A binder for this site on the ribonuclease P protein component from Pseudomonadota had to cope with mixed chemistry. Lysines and arginines crowded the surface, interspersed with exposed leucine and phenylalanine side chains, so charge pairing had to be weighed against the cost of stripping water from charged groups.

Target sequence: MGSGSHATKITRSETFGGLLKTRPVAKTDRLMLHALFEDTPPQFGILIPKRLAKRAVDRNTLKRLIRHACQDALGNYQGKFLVRLSKPVCAVGHSDRAAWWTELQQLFNDLSRRVPSQH

Starting binder: MSEEEKKELYDKAADEFAKEIIEKPPVNPRLARIAAAVMKMINRRDLDMDDEEVIKYLEKRGISREEAEEIVILLDFIEEKIQFKYGKQLEDE

Co-folded model of the target and the binder:
């Protein structure tokens, strides 16, 4: 991914309606990516529901990994993006982080195959 | 705080943030109210429901799959707001 605009966090409320109407533009076994392609700097949100990841420590670990992946991958896109956990997770230990990083790379590779970068 | 008091705080917060979301179009108010109701049902009954289980629950009650998918996203947004504002008080680790 290029080093264009740095992706920043969504301020949440102004993006709900539009993102809610999208079907995922990319997905993996456990993750879904929603997008609104707009002529705006990239912004992203992360949803890790408690019903799918019961422990706060695991949700926070996933959010950090997802944040890093979004910042790495979304700089060459424009618009608003949402990464969402869609399957249950029991724990995210040290040994799980490489597998999650690989799945995040698959997610953004799926994005780039389906929706070419706008830069 | 007792477990019952935590459940009451969660339920009140779900309604609070569902109402906040309704006041910021273009969210369909009906779907936001349904999202809050599902959250409270799951919370009160201590249910484990993944995305597909929530969607199928809603479909059996006459909600289209597209609307059910929107409701799942809405309840997850409301959940994140609850955790951000009230997470420490709820101590639901």

The binder began by presenting mainly its fourth helix, along with the start of its third helix and the loop leading into it. All structures and effects on binding described here were computed from a model's assessment of the interface, not measured. Each mutant was compared with the baseline, the best design up to that point.

## Mutant 1: D51Y

D51Y, in the binder's third helix, was disfavored by the calculation. Asp51 had formed salt bridges with target Arg51 and Arg84, which a neutral tyrosine cannot make. That loss was a plausible cause, although the mutant could not be placed reliably on the target. Asp51 stayed.

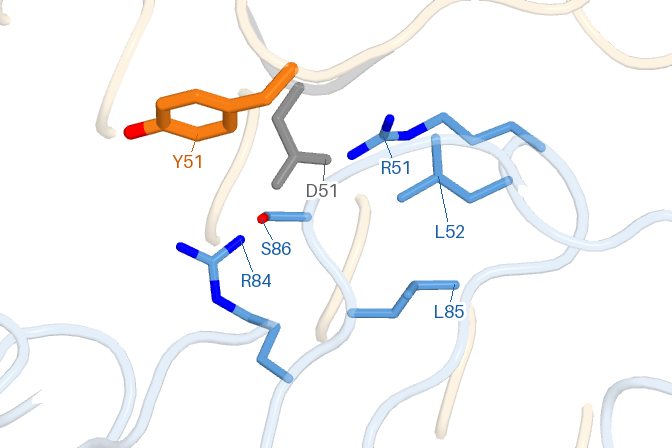
D51Y near target Arg51 and Arg84, with the old side chain in gray, the new one in orange and target residues in blue. The close-ups each come from a single predicted structure, whose polar contacts are dashed; the text goes by what most predictions agree on, which may be fewer bonds.

## Mutant 2: E79K

Predicted affinity decreased sharply with E79K, in the fourth helix. Glu79 had rested against target Lys50, so reversing its charge probably brought repulsion from this basic patch. No trustworthy structure emerged to confirm this, and the mutation was dropped.

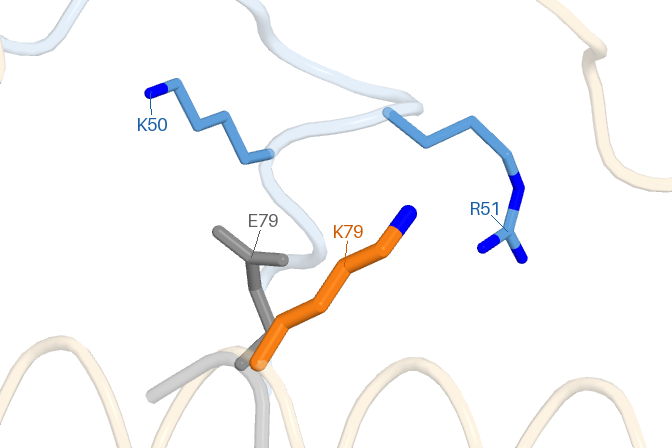
E79K beside target Lys50 and Arg51.

## Mutant 3: D48M

The loop mutation D48M made the modelled interaction stronger. Asp48 had paired with target Lys54, whereas methionine lay against Leu52, Lys54, Pro88 and Val89 of the target. Covering this largely nonpolar patch was apparently worth more than the salt bridge. Binder Glu80 also gained a hydrogen bond to target Ser13, and D48M entered the baseline.

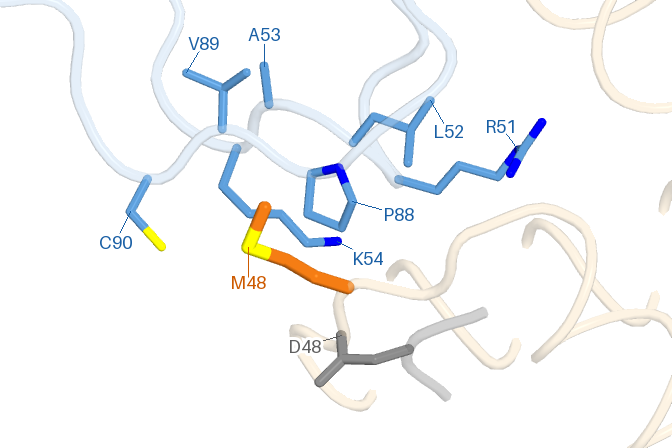
D48M among target Leu52, Lys54, Pro88 and Val89.

## Mutant 4: D51Y

On the Met48 baseline, D51Y was expected to give a weaker binder. Tyrosine only grazed target Arg84 and Ser86 in place of the salt bridges to Arg51 and Arg84, and binder Met49 lost its main-chain hydrogen bond with target Arg51. The aspartate seemed to steady the adjoining loop as well as supply charge, and it was retained.

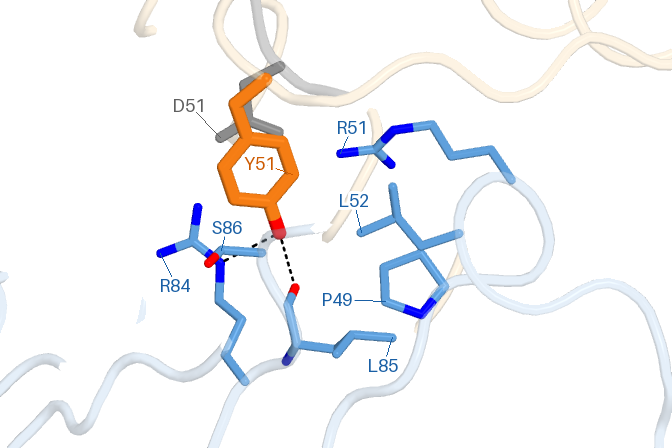
D51Y with target Arg51, Arg84 and Ser86.

## Mutant 5: E80V

With E80V, in the fourth helix, predicted affinity increased greatly. Glu80 had touched target Ser13 and Phe16, hydrogen-bonding to the serine. Valine gave up that bond but kept both neighbors and reached target Leu47, while binder Phe84 settled against target Arg12 and Phe16. A hydrophobic side chain probably suited this spot better than a carboxylate that was costly to bury. E80V was carried forward.

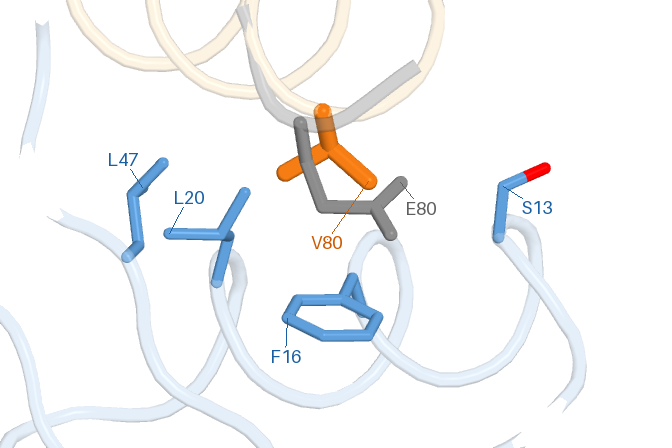
E80V facing target Ser13, Phe16 and Leu47.

## Mutant 6: F77K

F77K, a helical turn earlier, left predicted affinity about the same. Phe77 had contacted target Glu14 and Gly17; lysine met Gly17 and Lys21, bringing like charges together. The ring therefore appeared dispensable, but the baseline kept it.

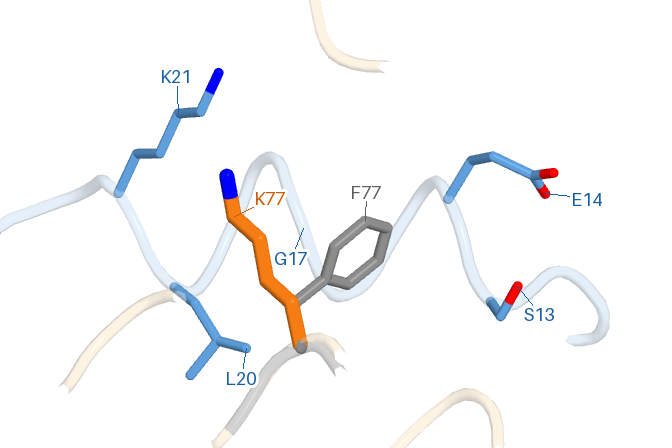
F77K near target Glu14, Gly17 and Lys21.

## Mutant 7: D76L

The calculation favored D76L, also in the fourth helix. Asp76 had formed salt bridges with target Arg51 and Arg84 while lying against Leu20 and Leu47. Leucine lost the charge pairing but stayed in contact with both leucines and Arg84, likely a better match for these greasy neighbors. Elsewhere, binder Glu3 and Lys6 reached target Ala56, while hydrogen bonds to target Lys50 and Lys54 disappeared. This mutant became the baseline.

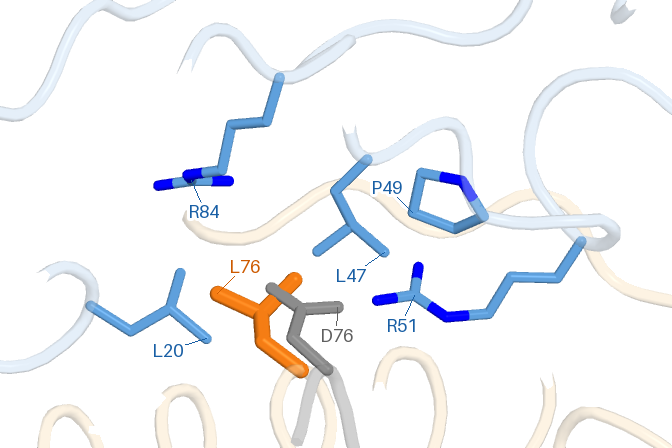
D76L with target Leu20, Leu47, Arg51 and Arg84.

## Mutant 8: L75M

The modelled interaction got weaker with the adjacent mutation L75M. Leu75 had no lasting target contact, and methionine merely brushed target Arg51. The contacts of binder Glu3 and Lys6 vanished as the hydrogen bonds to target Lys50 and Lys54 returned, an exchange that did not clearly explain the decline. The mutant was set aside.

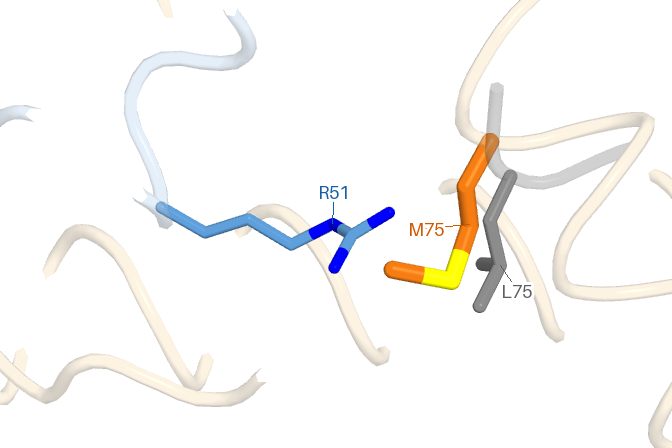
L75M next to target Arg51.

## Mutant 9: P25E/L75M/E91G

P25E/L75M/E91G, which added two loop mutations to L75M, was expected to be a stronger binder. Position 25 had no stable target contact before or after, and Met75 again skimmed target Arg51. Gly91 preserved a backbone hydrogen bond to target Asn60 but lost the glutamate's salt bridge with Lys63.

The contacts offered no clear reason for the gain. Since L75M alone had been disfavored, one or both loop mutations presumably mattered, but neither was isolated. All three were carried forward.

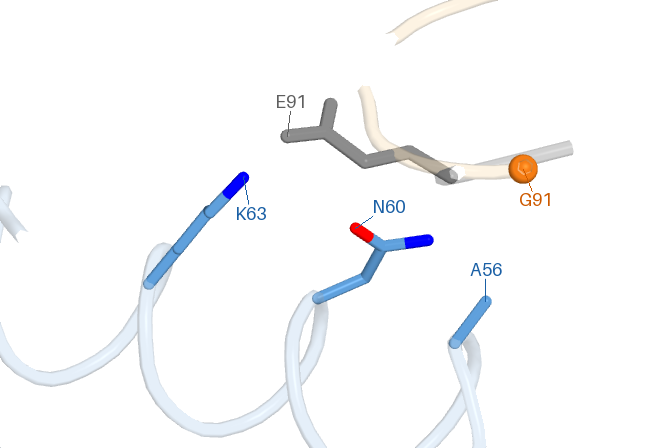
E91G near target Ala56, Asn60 and Lys63.

## Mutant 10: Y10N/L76W/K81Y

Y10N/L76W/K81Y was strongly disfavored by the calculation. In the first helix, Asn10 scarcely reached target Lys50, against which tyrosine had rested. In the fourth, Trp76 kept target Leu20 and Arg84 but lost Leu47, and Tyr81 gave up the lysine's hydrogen bond to target Ser13 and salt bridge with Glu14. Binder Met49 also lost its main-chain bond to target Arg51. Excess bulk and missing contacts could both have contributed, so no single mutation could be blamed. None was kept.

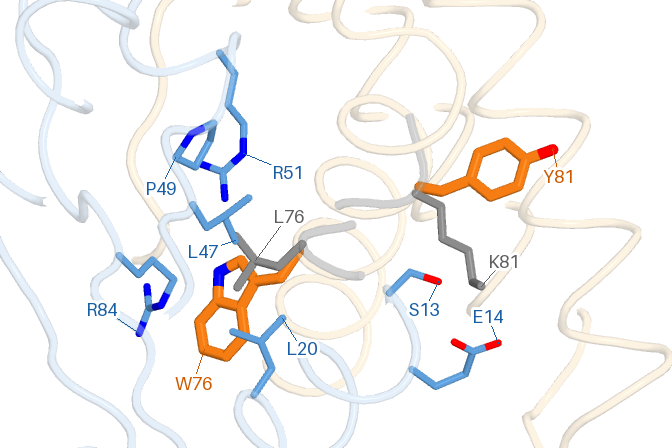
L76W and K81Y with target Ser13, Glu14, Leu20, Leu47 and Arg84.

## Mutant 11: F84Q

F84Q, late in the fourth helix, made little difference to the modelled interaction. Phe84 had spread across target Thr11, Arg12, Ser13 and Phe16. Glutamine stayed against Ser13 and hydrogen-bonded to the Thr11 backbone, perhaps offsetting the lost ring contacts. Phe84 remained.

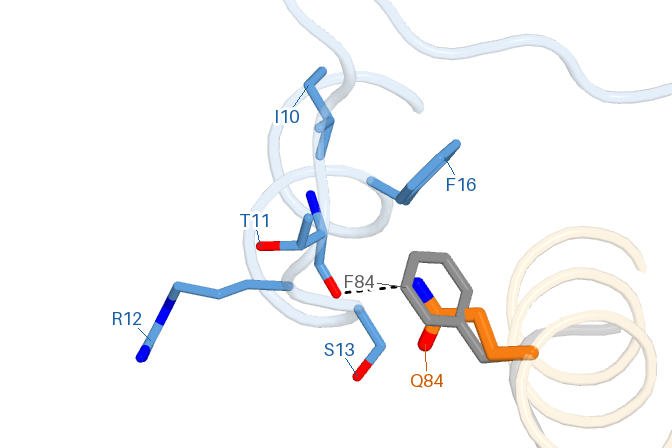
F84Q beside target Thr11, Arg12, Ser13 and Phe16.

## Mutant 12: V80I

Predicted affinity held steady with V80I. Like valine, isoleucine sat against target Ser13, Phe16 and Leu47, and binder Ile73 and Phe77 gained contact with target Leu20. The site seemed to accept the extra carbon without rewarding it, and valine stayed.

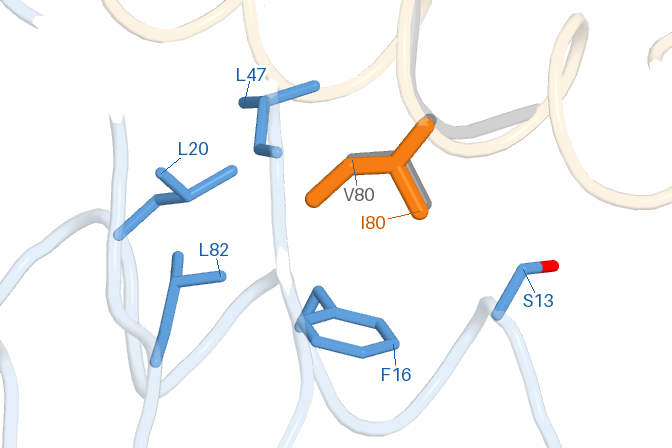
V80I among target Ser13, Phe16, Leu20 and Leu47.

## Mutant 13: R45L

The calculation neither favored nor disfavored R45L, in the second helix. Neither arginine nor leucine engaged the target consistently, which probably explained why removing a positive charge mattered so little. The baseline was unchanged.

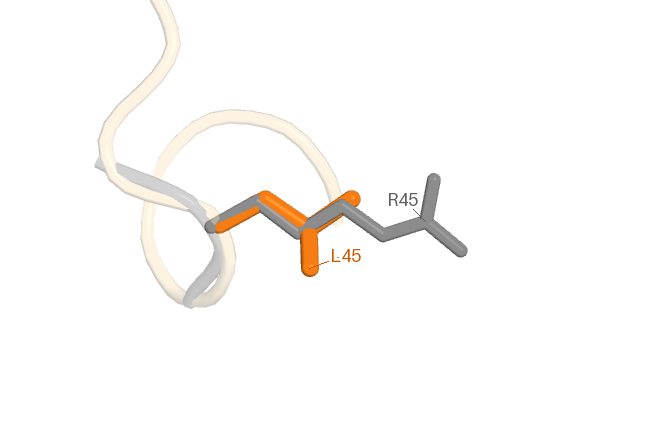
R45L, with no target residue near enough to be drawn.

## Mutant 14: L76A/V80L/F84Q

Predicted affinity decreased with L76A/V80L/F84Q, along one face of the fourth helix. Ala76 retained target Leu20 but lost Leu47 and Arg84. Leu80 left target Ser13, kept Phe16 and Leu47, and added Leu20 and Leu82, while Gln84 touched only Ser13. As F84Q alone had been neutral, thinner packing at position 76 was a reasonable suspect, though V80L or the combination could also have been responsible. The set was not adopted.

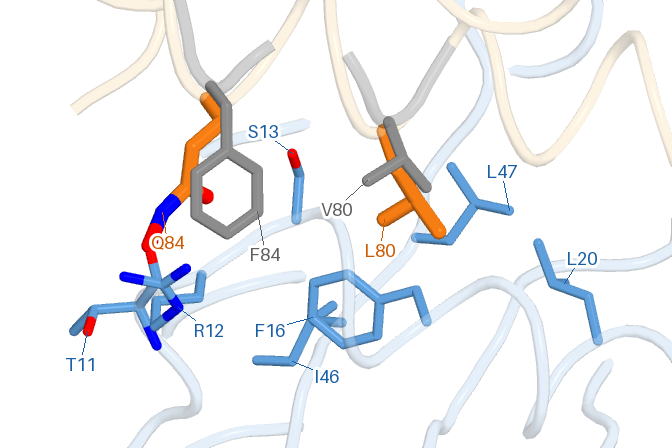
F84Q and V80L near target Ser13, Phe16, Leu20 and Leu47.

## Mutant 15: F77E

The F77E mutant was expected to bind about as well as the baseline. Glutamate kept the contact with target Gly17, left Glu14 and paired with Lys21, as did binder Glu25. Binder Lys81, however, lost its hydrogen bond to target Ser13. Together with F77K, this suggested a position indifferent to charge. Phe77 was left in place.

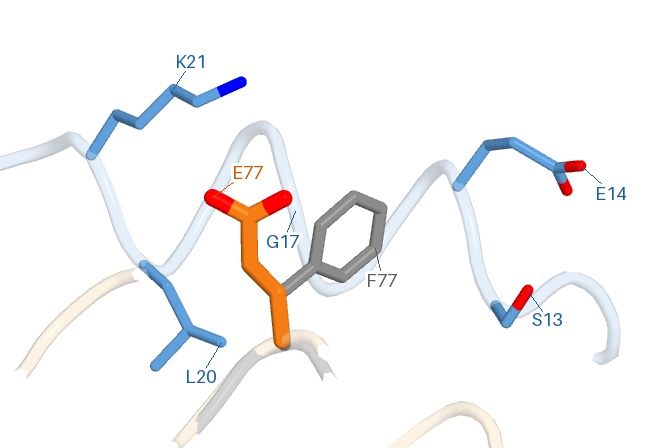
F77E with target Glu14, Gly17 and Lys21.

## Mutant 16: I42V/I73Y/E79I

With I42V/I73Y/E79I, the modelled interaction was essentially unchanged. In the second helix, the shorter Val42 nearly lost touch with target Arg51. In the fourth, Ile73 had only grazed target Leu20, whereas tyrosine covered Gly17, Leu20 and Lys21 and hydrogen-bonded to the Gly17 backbone. Ile79 preserved the glutamate's contacts with target Leu47 and Pro49 but not its bond to the Lys50 backbone. Gains and losses may have cancelled, and the baseline stood.

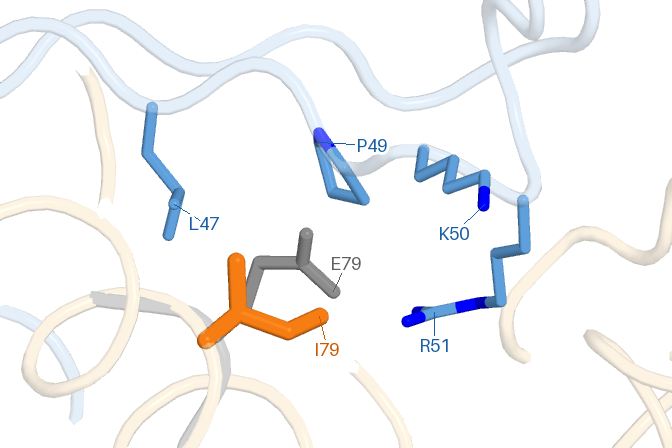
E79I beside target Leu47, Pro49 and Lys50.

## The resulting design

The best design was mutant 9, which carried P25E/D48M/L75M/D76L/E80V/E91G and was expected to be a far stronger binder than the start. Its interface was predicted with confidence.

Final binder: MSEEEKKELYDKAADEFAKEIIEKEPVNPRLARIAAAVMKMINRRDLMMDDEEVIKYLEKRGISREEAEEIVILMLFIEVKIQFKYGKQLGDE

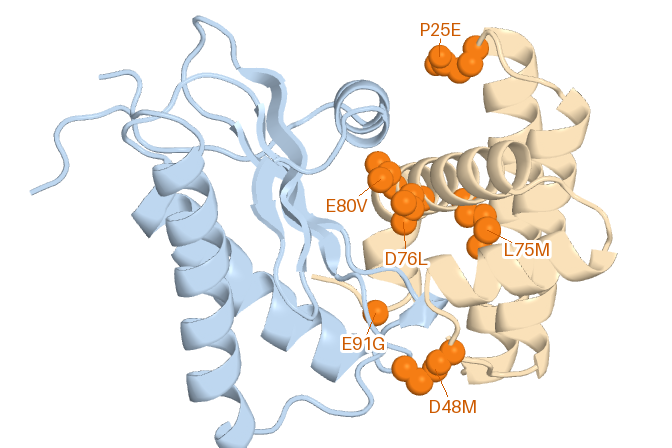
The whole final complex, with the target in pale blue, the binder in pale orange and side chains that differ from the start as orange spheres.

## What this target wants from a binder

Despite the target's positive charge, the predictions favored aliphatic side chains in place of acids at three binder positions. These were methionine at 48, against the target patch around Leu52 and Pro88; leucine at 76, against target Leu20 and Leu47; and valine or isoleucine at 80, against target Phe16 and Leu47. Aspartate was preferred over tyrosine at binder position 51, where it bridged target Arg51 and Arg84.

Polar contacts surrounded these anchors, though they were not tested individually. The backbone of the binder loop around Met48 bonded to target Arg51 and Lys54, binder Lys81 paired with target Glu14, and the binder's terminal Asp92 and Glu93 met target Arg59, Lys63 and Arg64. Binder positions 45, 77 and 84 tolerated the single mutations tried.

The calculations argued most clearly against lysine at binder position 79, although isoleucine was tolerated there in combination, suggesting that avoiding positive charge mattered more than keeping an acid. They also disfavored the combinations that put tryptophan or alanine at 76, leaving a medium-sized hydrophobic side chain as the best-supported choice there.